Side-chain substitutions in a minibinder against Imm1

The site on immunity protein Imm1 from Saccharopolyspora poses a mixed chemical problem: valines, glycines and aromatic rings lie among charged side chains, so a binder must cover nonpolar surface while accommodating the polar groups around it. The binder here is a 68-residue miniprotein. All structures and outcomes are computed rather than measured, with each change judged by how a prediction rates the interface.

Target sequence: MATKTRTVVTALFGKDRRFASDMIGVRELIRDGLGQERIRGVCFYVWDRPHDMSTDDRPGHQLRVNVDESAAWGAINFVEEGEGGGVWDTHNPEPPANVPTVWFDATTPTPFERSAVLPIDAIHDAVAEFCRTGRRPECLQWQGARWF

Starting binder sequence: SETLELLAIIKAVKEKETIDEEEAKEIIRLIKEIGGPDNPLYMIALFFVKKKYTEGGGDLSDLSDALI

This is the structural model for those sequences.
Amino acid sequence: MATKTRTVVTALFGKDRRFASDMIGVRELIRDGLGQERIRGVCFYVWDRPHDMSTDDRPGHQLRVNVDESAAWGAINFVEEGEGGGVWDTHNPEPPANVPTVWFDATTPTPFERSAVLPIDAIHDAVAEFCRTGRRPECLQWQGARWF
Amino acid sequence: SETLELLAIIKAVKEKETIDEEEAKEIIRLIKEIGGPDNPLYMIALFFVKKKYTEGGGDLSDLSDALI
């Protein structure tokens, strides 16, 4: 019998953690993550177990997504440790002049750069790819994060 | 606020030419005192400390006790 590595997606809504390990549950997390909190967004993690936020034992990455008030636009910050790692934001090579504000953190306040903001379908596809692979999505472009 | 303090640390670390082992350990301790792993800037702040230390020739194993 082949042994199968379990994959668990953790989504952090403020301090509330939710988990999913099958395709239907992951779709729900993504839908809810793109439909909620506009102040700081939602963090996603992919690991072999739930990420319980302990300091010593955690995934080597973090995907943070937020959307604008209309939920037609979004942006992603992605962190990856180790060789080849970095801190990136999504990149829109041709942002429209009227791109709405998407907050990295509205409380400081820190908006994403306009060039990080993409249509929601592209953002959804990137979050979904991350949830399948645990790696920085390739279905859209990235730039080095510049928000501080 | 915690978020503003972590942000200030990130900016300060990014602007340093180098950091040594003692400095890196002190900054890690401060990050842990200001915020916890449920703050999205926590991982980013730790990332920049580790990166600056290794860019200066440091070995991440030197920081193991501080990171735990």

In the starting model, binder helix 1 lies against target Thr108, Trp147 and Phe148. Helix 3 crosses the target strands bearing His61, Val79 and Val87, and the loop before it reaches target Lys15, Met53 and Gln62. Each candidate is compared with the baseline, the best design so far. Substitutions are always in the binder and come in pairs, so an outcome belongs to the pair.

1. The candidate p.Leu7Met+p.Phe47Tyr is predicted to be tolerated, with no clear gain or loss. In helix 1, Leu7 rests against target Trp147 and Phe148, which the more flexible methionine only grazes. In helix 3, the tyrosine keeps target Gly86 and Val87 and exchanges Gly85 for Val79. The starting design remains the baseline.

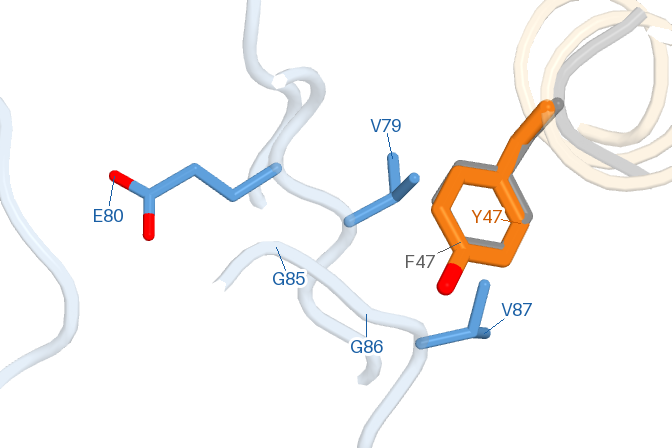
The p.Phe47Tyr substitution near target Val79, Gly86 and Val87, with the old side chain gray, the new one orange and target residues blue. These views use one predicted model apiece and draw its polar contacts as dashes; the discussion ignores those that don't recur across predictions.

2. With p.Asp38Ser+p.Ile44Leu, the design falls far behind in the prediction and is not kept. Loop residue Asp38 forms a salt bridge with target Lys15, and Ile44 in helix 3 sits against target Val79 and Trp147. Serine removes the charge and leucine moves the side-chain branch. Either might matter, but the new complex is too uncertain for its contacts to be read.

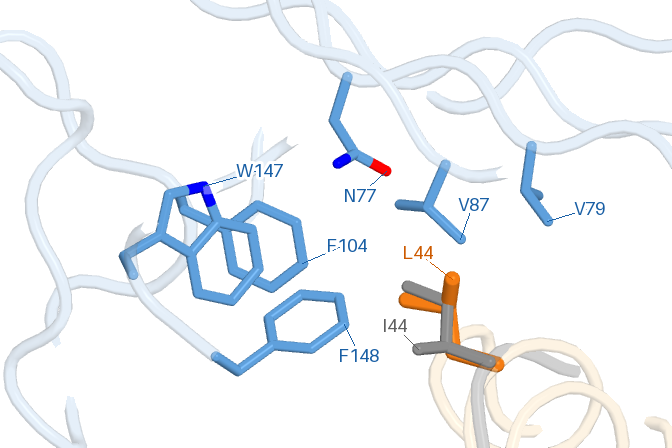
The p.Ile44Leu substitution among target Val79, Val87, Phe104 and Trp147.

3. The pair p.Asn39His+p.Leu67Arg comes out ahead in the prediction and becomes the baseline. Both positions lie in loops. His39 brushes target Arg40, where asparagine has no regular partner, and Arg67, like the leucine, only skims target Asp56, which binder Ile68 now leaves. A positive charge may suit that acidic neighbor, but no salt bridge appears, and the contacts do not explain the gain.

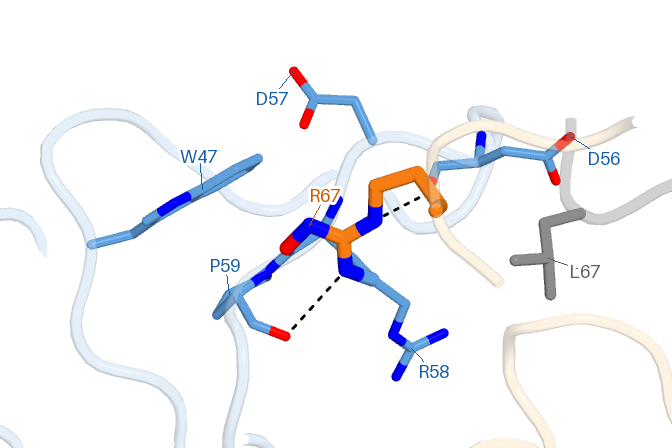
The p.Leu67Arg substitution near target Asp56, Asp57 and Arg58, with the old binder laid onto the new pose.

4. The combination p.Phe47Tyr+p.Ile68Gln is predicted to be advantageous, and both substitutions are carried forward. Tyr47 holds target Gly86 and Val87 but gives up Val79 and Gly85. Terminal Gln68 settles against target Asp56, a more natural neighbor for an amide than for the disengaged isoleucine. Binder Asp38 also switches its salt bridge from target Lys15 to Arg17. The same tyrosine brings no net gain in candidate 1, so the glutamine may contribute, although the backgrounds differ.

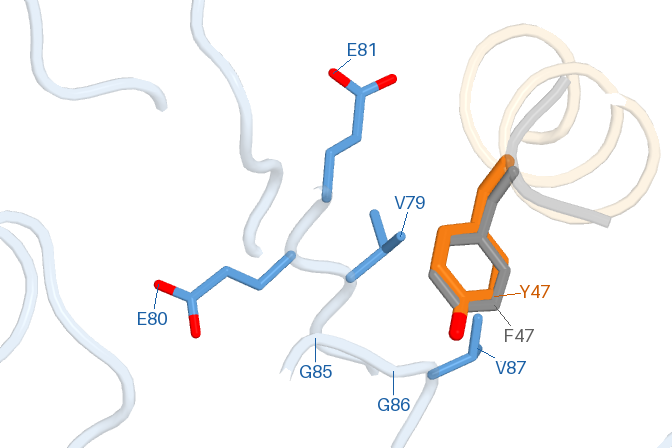
The p.Phe47Tyr substitution beside target Val79, Gly85, Gly86 and Val87.

5. The prediction puts p.Leu4Ile+p.Phe48Leu behind the baseline, which stays. Leu4 in helix 1 leans on target Thr108, whereas isoleucine hardly reaches it. Phe48 in helix 3 spans target Val87 and Phe148, and leucine holds neither. Both replacements are still hydrophobic, which suggests that reach and shape matter here.

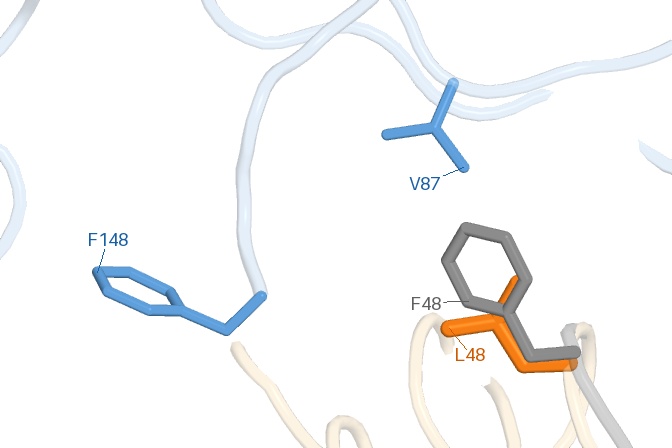
The p.Phe48Leu substitution with target Val87 and Phe148.

6. The candidate p.Ile44Met+p.Tyr47Phe also comes out behind in the prediction and is dropped. Met44 keeps target Val87 but trades Val79 for Trp147, and Phe47 regains target Gly85. Meanwhile, binder Leu41 loses target Trp147 and binder Phe48 loses target Phe148. Methionine may unsettle its neighbors, though removing the tyrosine hydroxyl could also contribute.

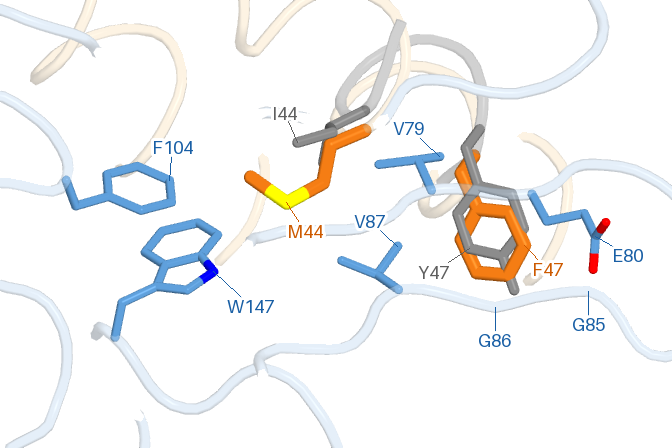
The p.Ile44Met and p.Tyr47Phe substitutions near target Val79, Gly86, Val87 and Trp147.

7. Introducing p.Met43Tyr+p.Ile44Asp into helix 3 is predicted to be damaging, and the baseline holds. Met43 lies along target Gly60, His61, Val79 and Glu81. The tyrosine keeps only His61 of these, turning toward target Tyr45, Arg58 and Gln62 and hydrogen bonding to His51. Asp44 leaves target Val79 and Val87 for Phe148. Uncovering the valines and placing a carboxylate against a nonpolar ring probably outweigh the new bond.

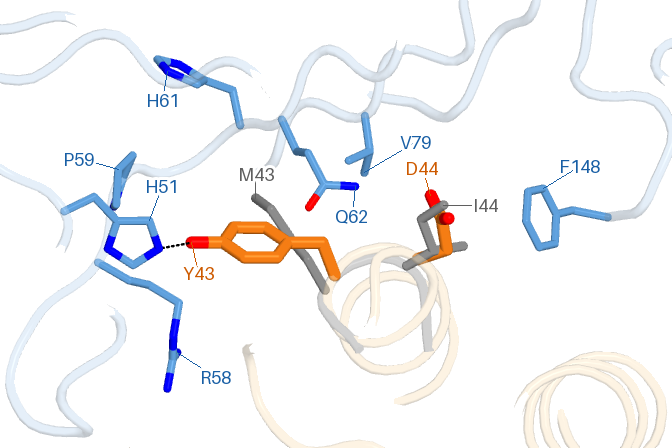
The p.Met43Tyr and p.Ile44Asp substitutions with target His51, His61, Val79 and Phe148.

8. For p.Leu41Ala+p.Tyr47Ala, the predicted damage is large, and neither substitution is kept. At the start of helix 3, Leu41 contacts target Phe104 and Trp147, both out of alanine's reach. Ala47 retains only a faint touch on target Val79 and Val87, where the ring covers Gly86 and Val87. Losing nonpolar cover at both places is the likely cost.

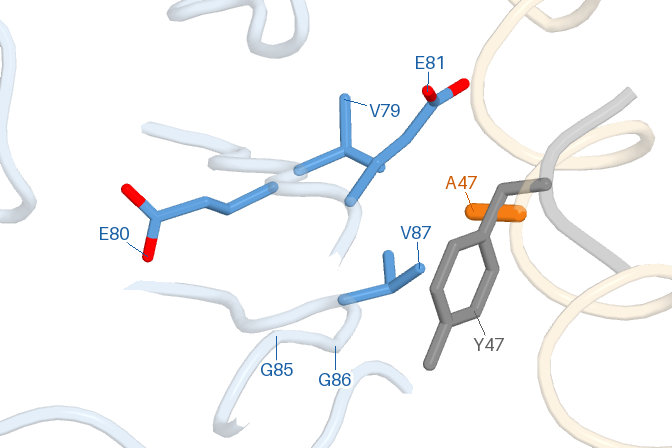
The p.Tyr47Ala substitution beside target Val79, Gly86 and Val87.

9. The pair p.His39Val+p.Arg67Leu lands far behind in the prediction and is discarded. Neither histidine nor valine at position 39 has a lasting target partner, and position 67 merely shifts from grazing target Asp56 to grazing Thr55. Binder Lys50 does approach target Arg58, a potentially repulsive pairing. The direction agrees with candidate 3, but these sparse contacts hardly account for the size of the loss.

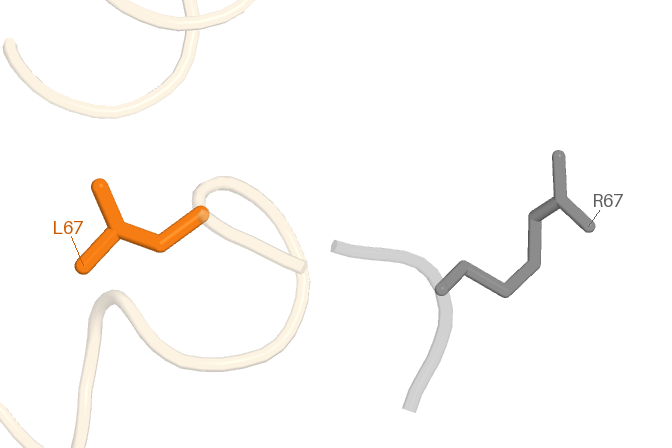
The p.Arg67Leu substitution, with the old binder laid onto the new pose and no target residue close enough to be drawn.

10. The combination p.Thr3Asn+p.Phe48Arg is predicted to be severely damaging, leaving the baseline unchanged. Thr3 in helix 1 hydrogen bonds to target Asp105 and touches Thr108; asparagine keeps only Thr108. Arg48 stays against target Phe148 and hydrogen bonds to its backbone but releases Val87, while binder Leu41 moves from target Trp147 to Phe148. The new bond apparently cannot offset these losses.

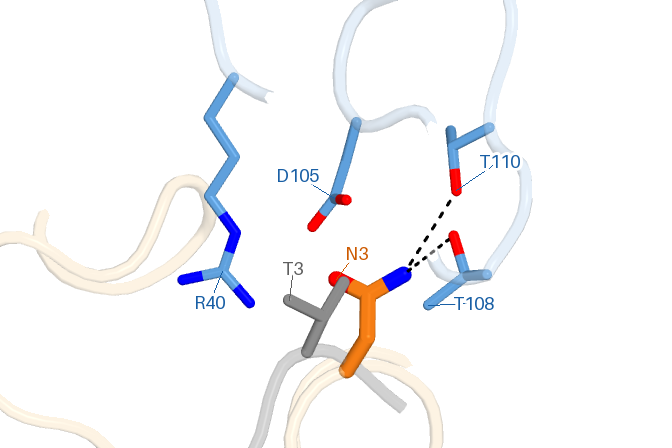
The p.Thr3Asn substitution near target Asp105, Thr108 and Thr110.

11. With p.Leu7Ile+p.Leu41Tyr, the design comes out behind in the prediction and is set aside. Ile7 preserves the leucine's contact with target Trp147. Tyr41 keeps target Phe104 and hydrogen bonds to Asp105, but lets go of Trp147. As with alanine at position 41, losing the tryptophan is a plausible cause.

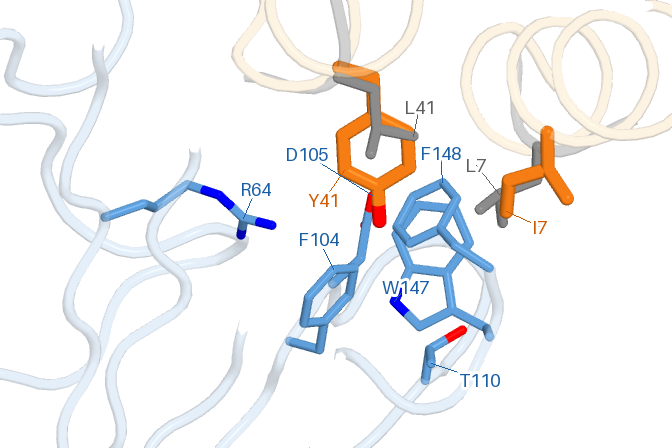
The p.Leu7Ile and p.Leu41Tyr substitutions among target Phe104, Asp105 and Trp147.

12. The candidate p.Pro37Val+p.Asp38Glu is predicted to be advantageous and takes over as the baseline. In the loop before helix 3, Pro37 only brushes target Arg58, whereas valine rests on Met53. Glu38 retains the salt bridge to target Arg17, and its longer chain also meets target Leu12 and Met53. The gain probably reflects added nonpolar contact with the charge pairing intact.

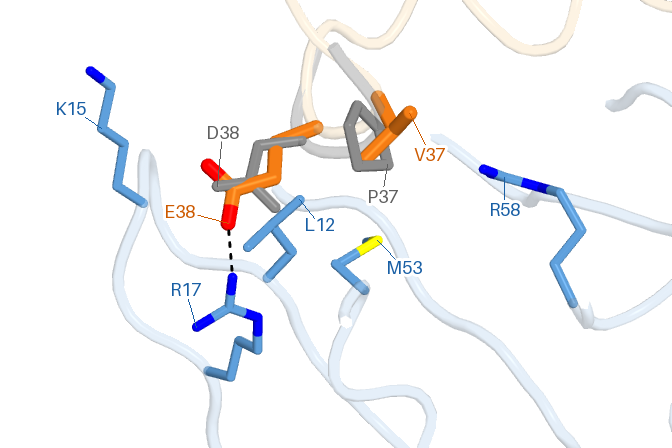
The p.Pro37Val and p.Asp38Glu substitutions with target Leu12, Arg17 and Met53.

13. The prediction places p.Met43Phe+p.Tyr47Thr far behind the new baseline, so it is not adopted. Phe43 touches the same target residues as methionine: Arg58, Gly60, His61, Gln62, Val79 and Glu81. Thr47 keeps target Val79 but loses Gly86 and Val87. Together with the alanine variant, this suggests that position 47 needs a broad ring, although the rigid Phe43 may share the blame.

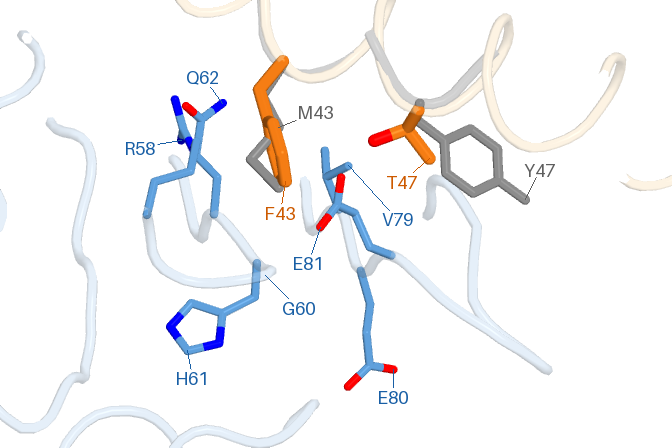
The p.Met43Phe and p.Tyr47Thr substitutions near target Arg58, His61, Val79 and Glu81.

14. Heavy damage is predicted for p.Pro40Trp+p.Tyr42Gln, and the baseline stands. Like loop residue Pro40, the tryptophan touches target Arg64 and hydrogen bonds through its backbone to Gln62, but it exchanges Phe104 for Arg40 and Cys43. Gln42 in helix 3 leaves target Arg58 for Thr55. Binder Glu38 loses its bridge to target Arg17, and binder Leu41 loses target Trp147, so replacing the compact, rigid proline may disturb the whole segment.

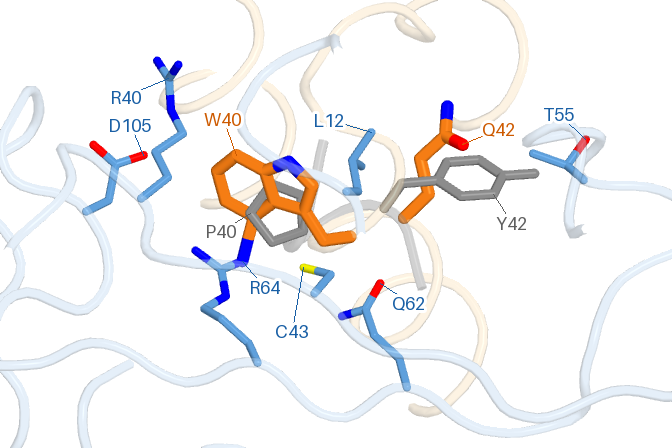
The p.Pro40Trp and p.Tyr42Gln substitutions with target Arg40, Cys43, Thr55, Gln62 and Arg64.

15. In helix 1, p.Leu7Phe+p.Lys14Tyr comes out far behind in the prediction and is not retained. Phe7 adds target Phe104, Thr108 and Thr110 to the existing Trp147 contact. Tyr14 lies against target Phe148 but lacks the lysine's hydrogen bond to that backbone. Binder Thr3 loses target Asp105 and binder Lys11 loses target Phe148, suggesting that the extra bulk shifts the helix.

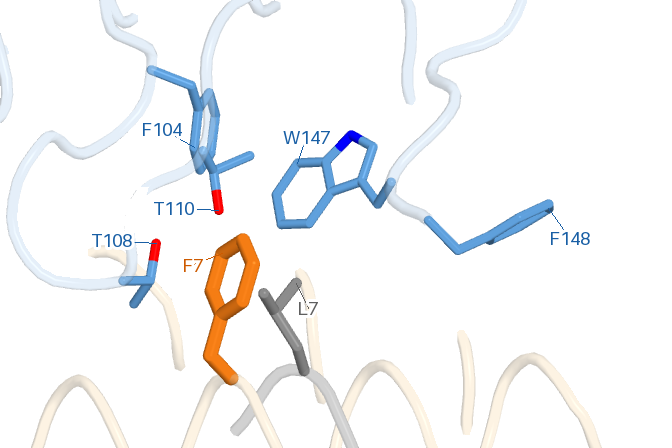
The p.Leu7Phe substitution among target Phe104, Thr108, Thr110 and Trp147.

16. The pair p.Leu7Arg+p.Lys11Arg is predicted to be damaging and is passed over. Arg7 replaces nonpolar contact with target Trp147 by hydrogen bonds to that residue's backbone and to Thr110. Arg11 meets target Phe148 as lysine does, but binder Lys14 loses its hydrogen bond there. The new polar contacts seem a poor exchange, perhaps because charged groups are costly to strip of water.

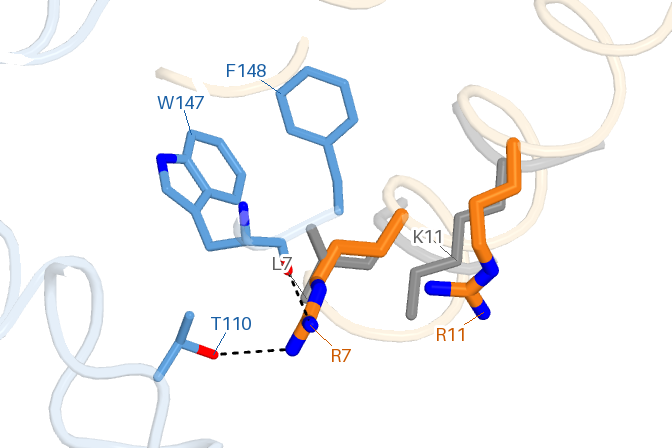
The p.Leu7Arg and p.Lys11Arg substitutions beside target Thr110, Trp147 and Phe148.

17. The candidate p.Lys14Asp+p.Tyr42Lys trails the baseline in the prediction and is not kept. Asp14 touches target Phe148 but cannot donate the lysine's hydrogen bond; since Phe148 ends the chain as modelled, its carboxylate may also repel an acid. Lys42 disengages from the target, whereas tyrosine lies against target Arg58, an unwelcoming neighbor for another positive charge.

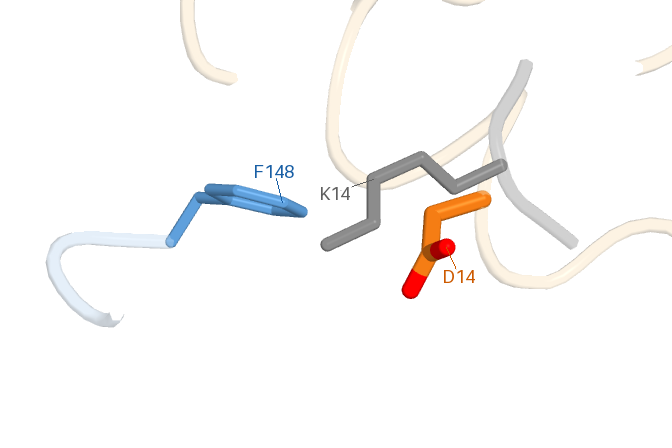
The p.Lys14Asp substitution next to target Phe148.

The best design overall is candidate 12, which carries p.Pro37Val+p.Asp38Glu+p.Asn39His+p.Phe47Tyr+p.Leu67Arg+p.Ile68Gln. It comes out far ahead of the start in the prediction, with a confidently modelled interface.

Final binder sequence: SETLELLAIIKAVKEKETIDEEEAKEIIRLIKEIGGVEHPLYMIALYFVKKKYTEGGGDLSDLSDARQ

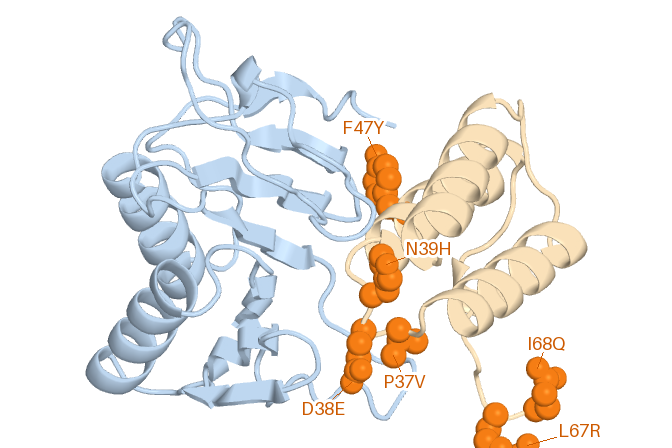
The whole final complex, with the target pale blue, the binder pale orange and side chains that differ from the start as orange spheres.

Within the limits of paired substitutions, the predictions favor a nonpolar core on binder helix 3: Leu41 against target Phe104 and Trp147, flexible Met43 along target His61 and Val79, branched Ile44 and aromatic Phe48 against target Val87 and Phe148, and a ring at position 47 over target Gly86 and Val87. In helix 1, they favor leucines at positions 4 and 7 against target Thr108 and Trp147, with hydrogen bond donors Thr3 and Lys14 facing target Asp105 and the Phe148 backbone.

At the rim, the favored binder places Val37 on target Met53, a long acid at position 38 by target Arg17, Pro40 by target Gln62 and Arg64, and Tyr42 on target Arg58; Lys32 and Lys50 pair with target Asp56 and Glu81. His39, Arg67 and Gln68 also belong to favored designs, for reasons the contacts leave unclear. The predictions disfavor shrinking the core side chains, putting charges at positions 7, 44 or 48, crowding positions 7 or 40 with rings, and trading nonpolar cover for new hydrogen bonds.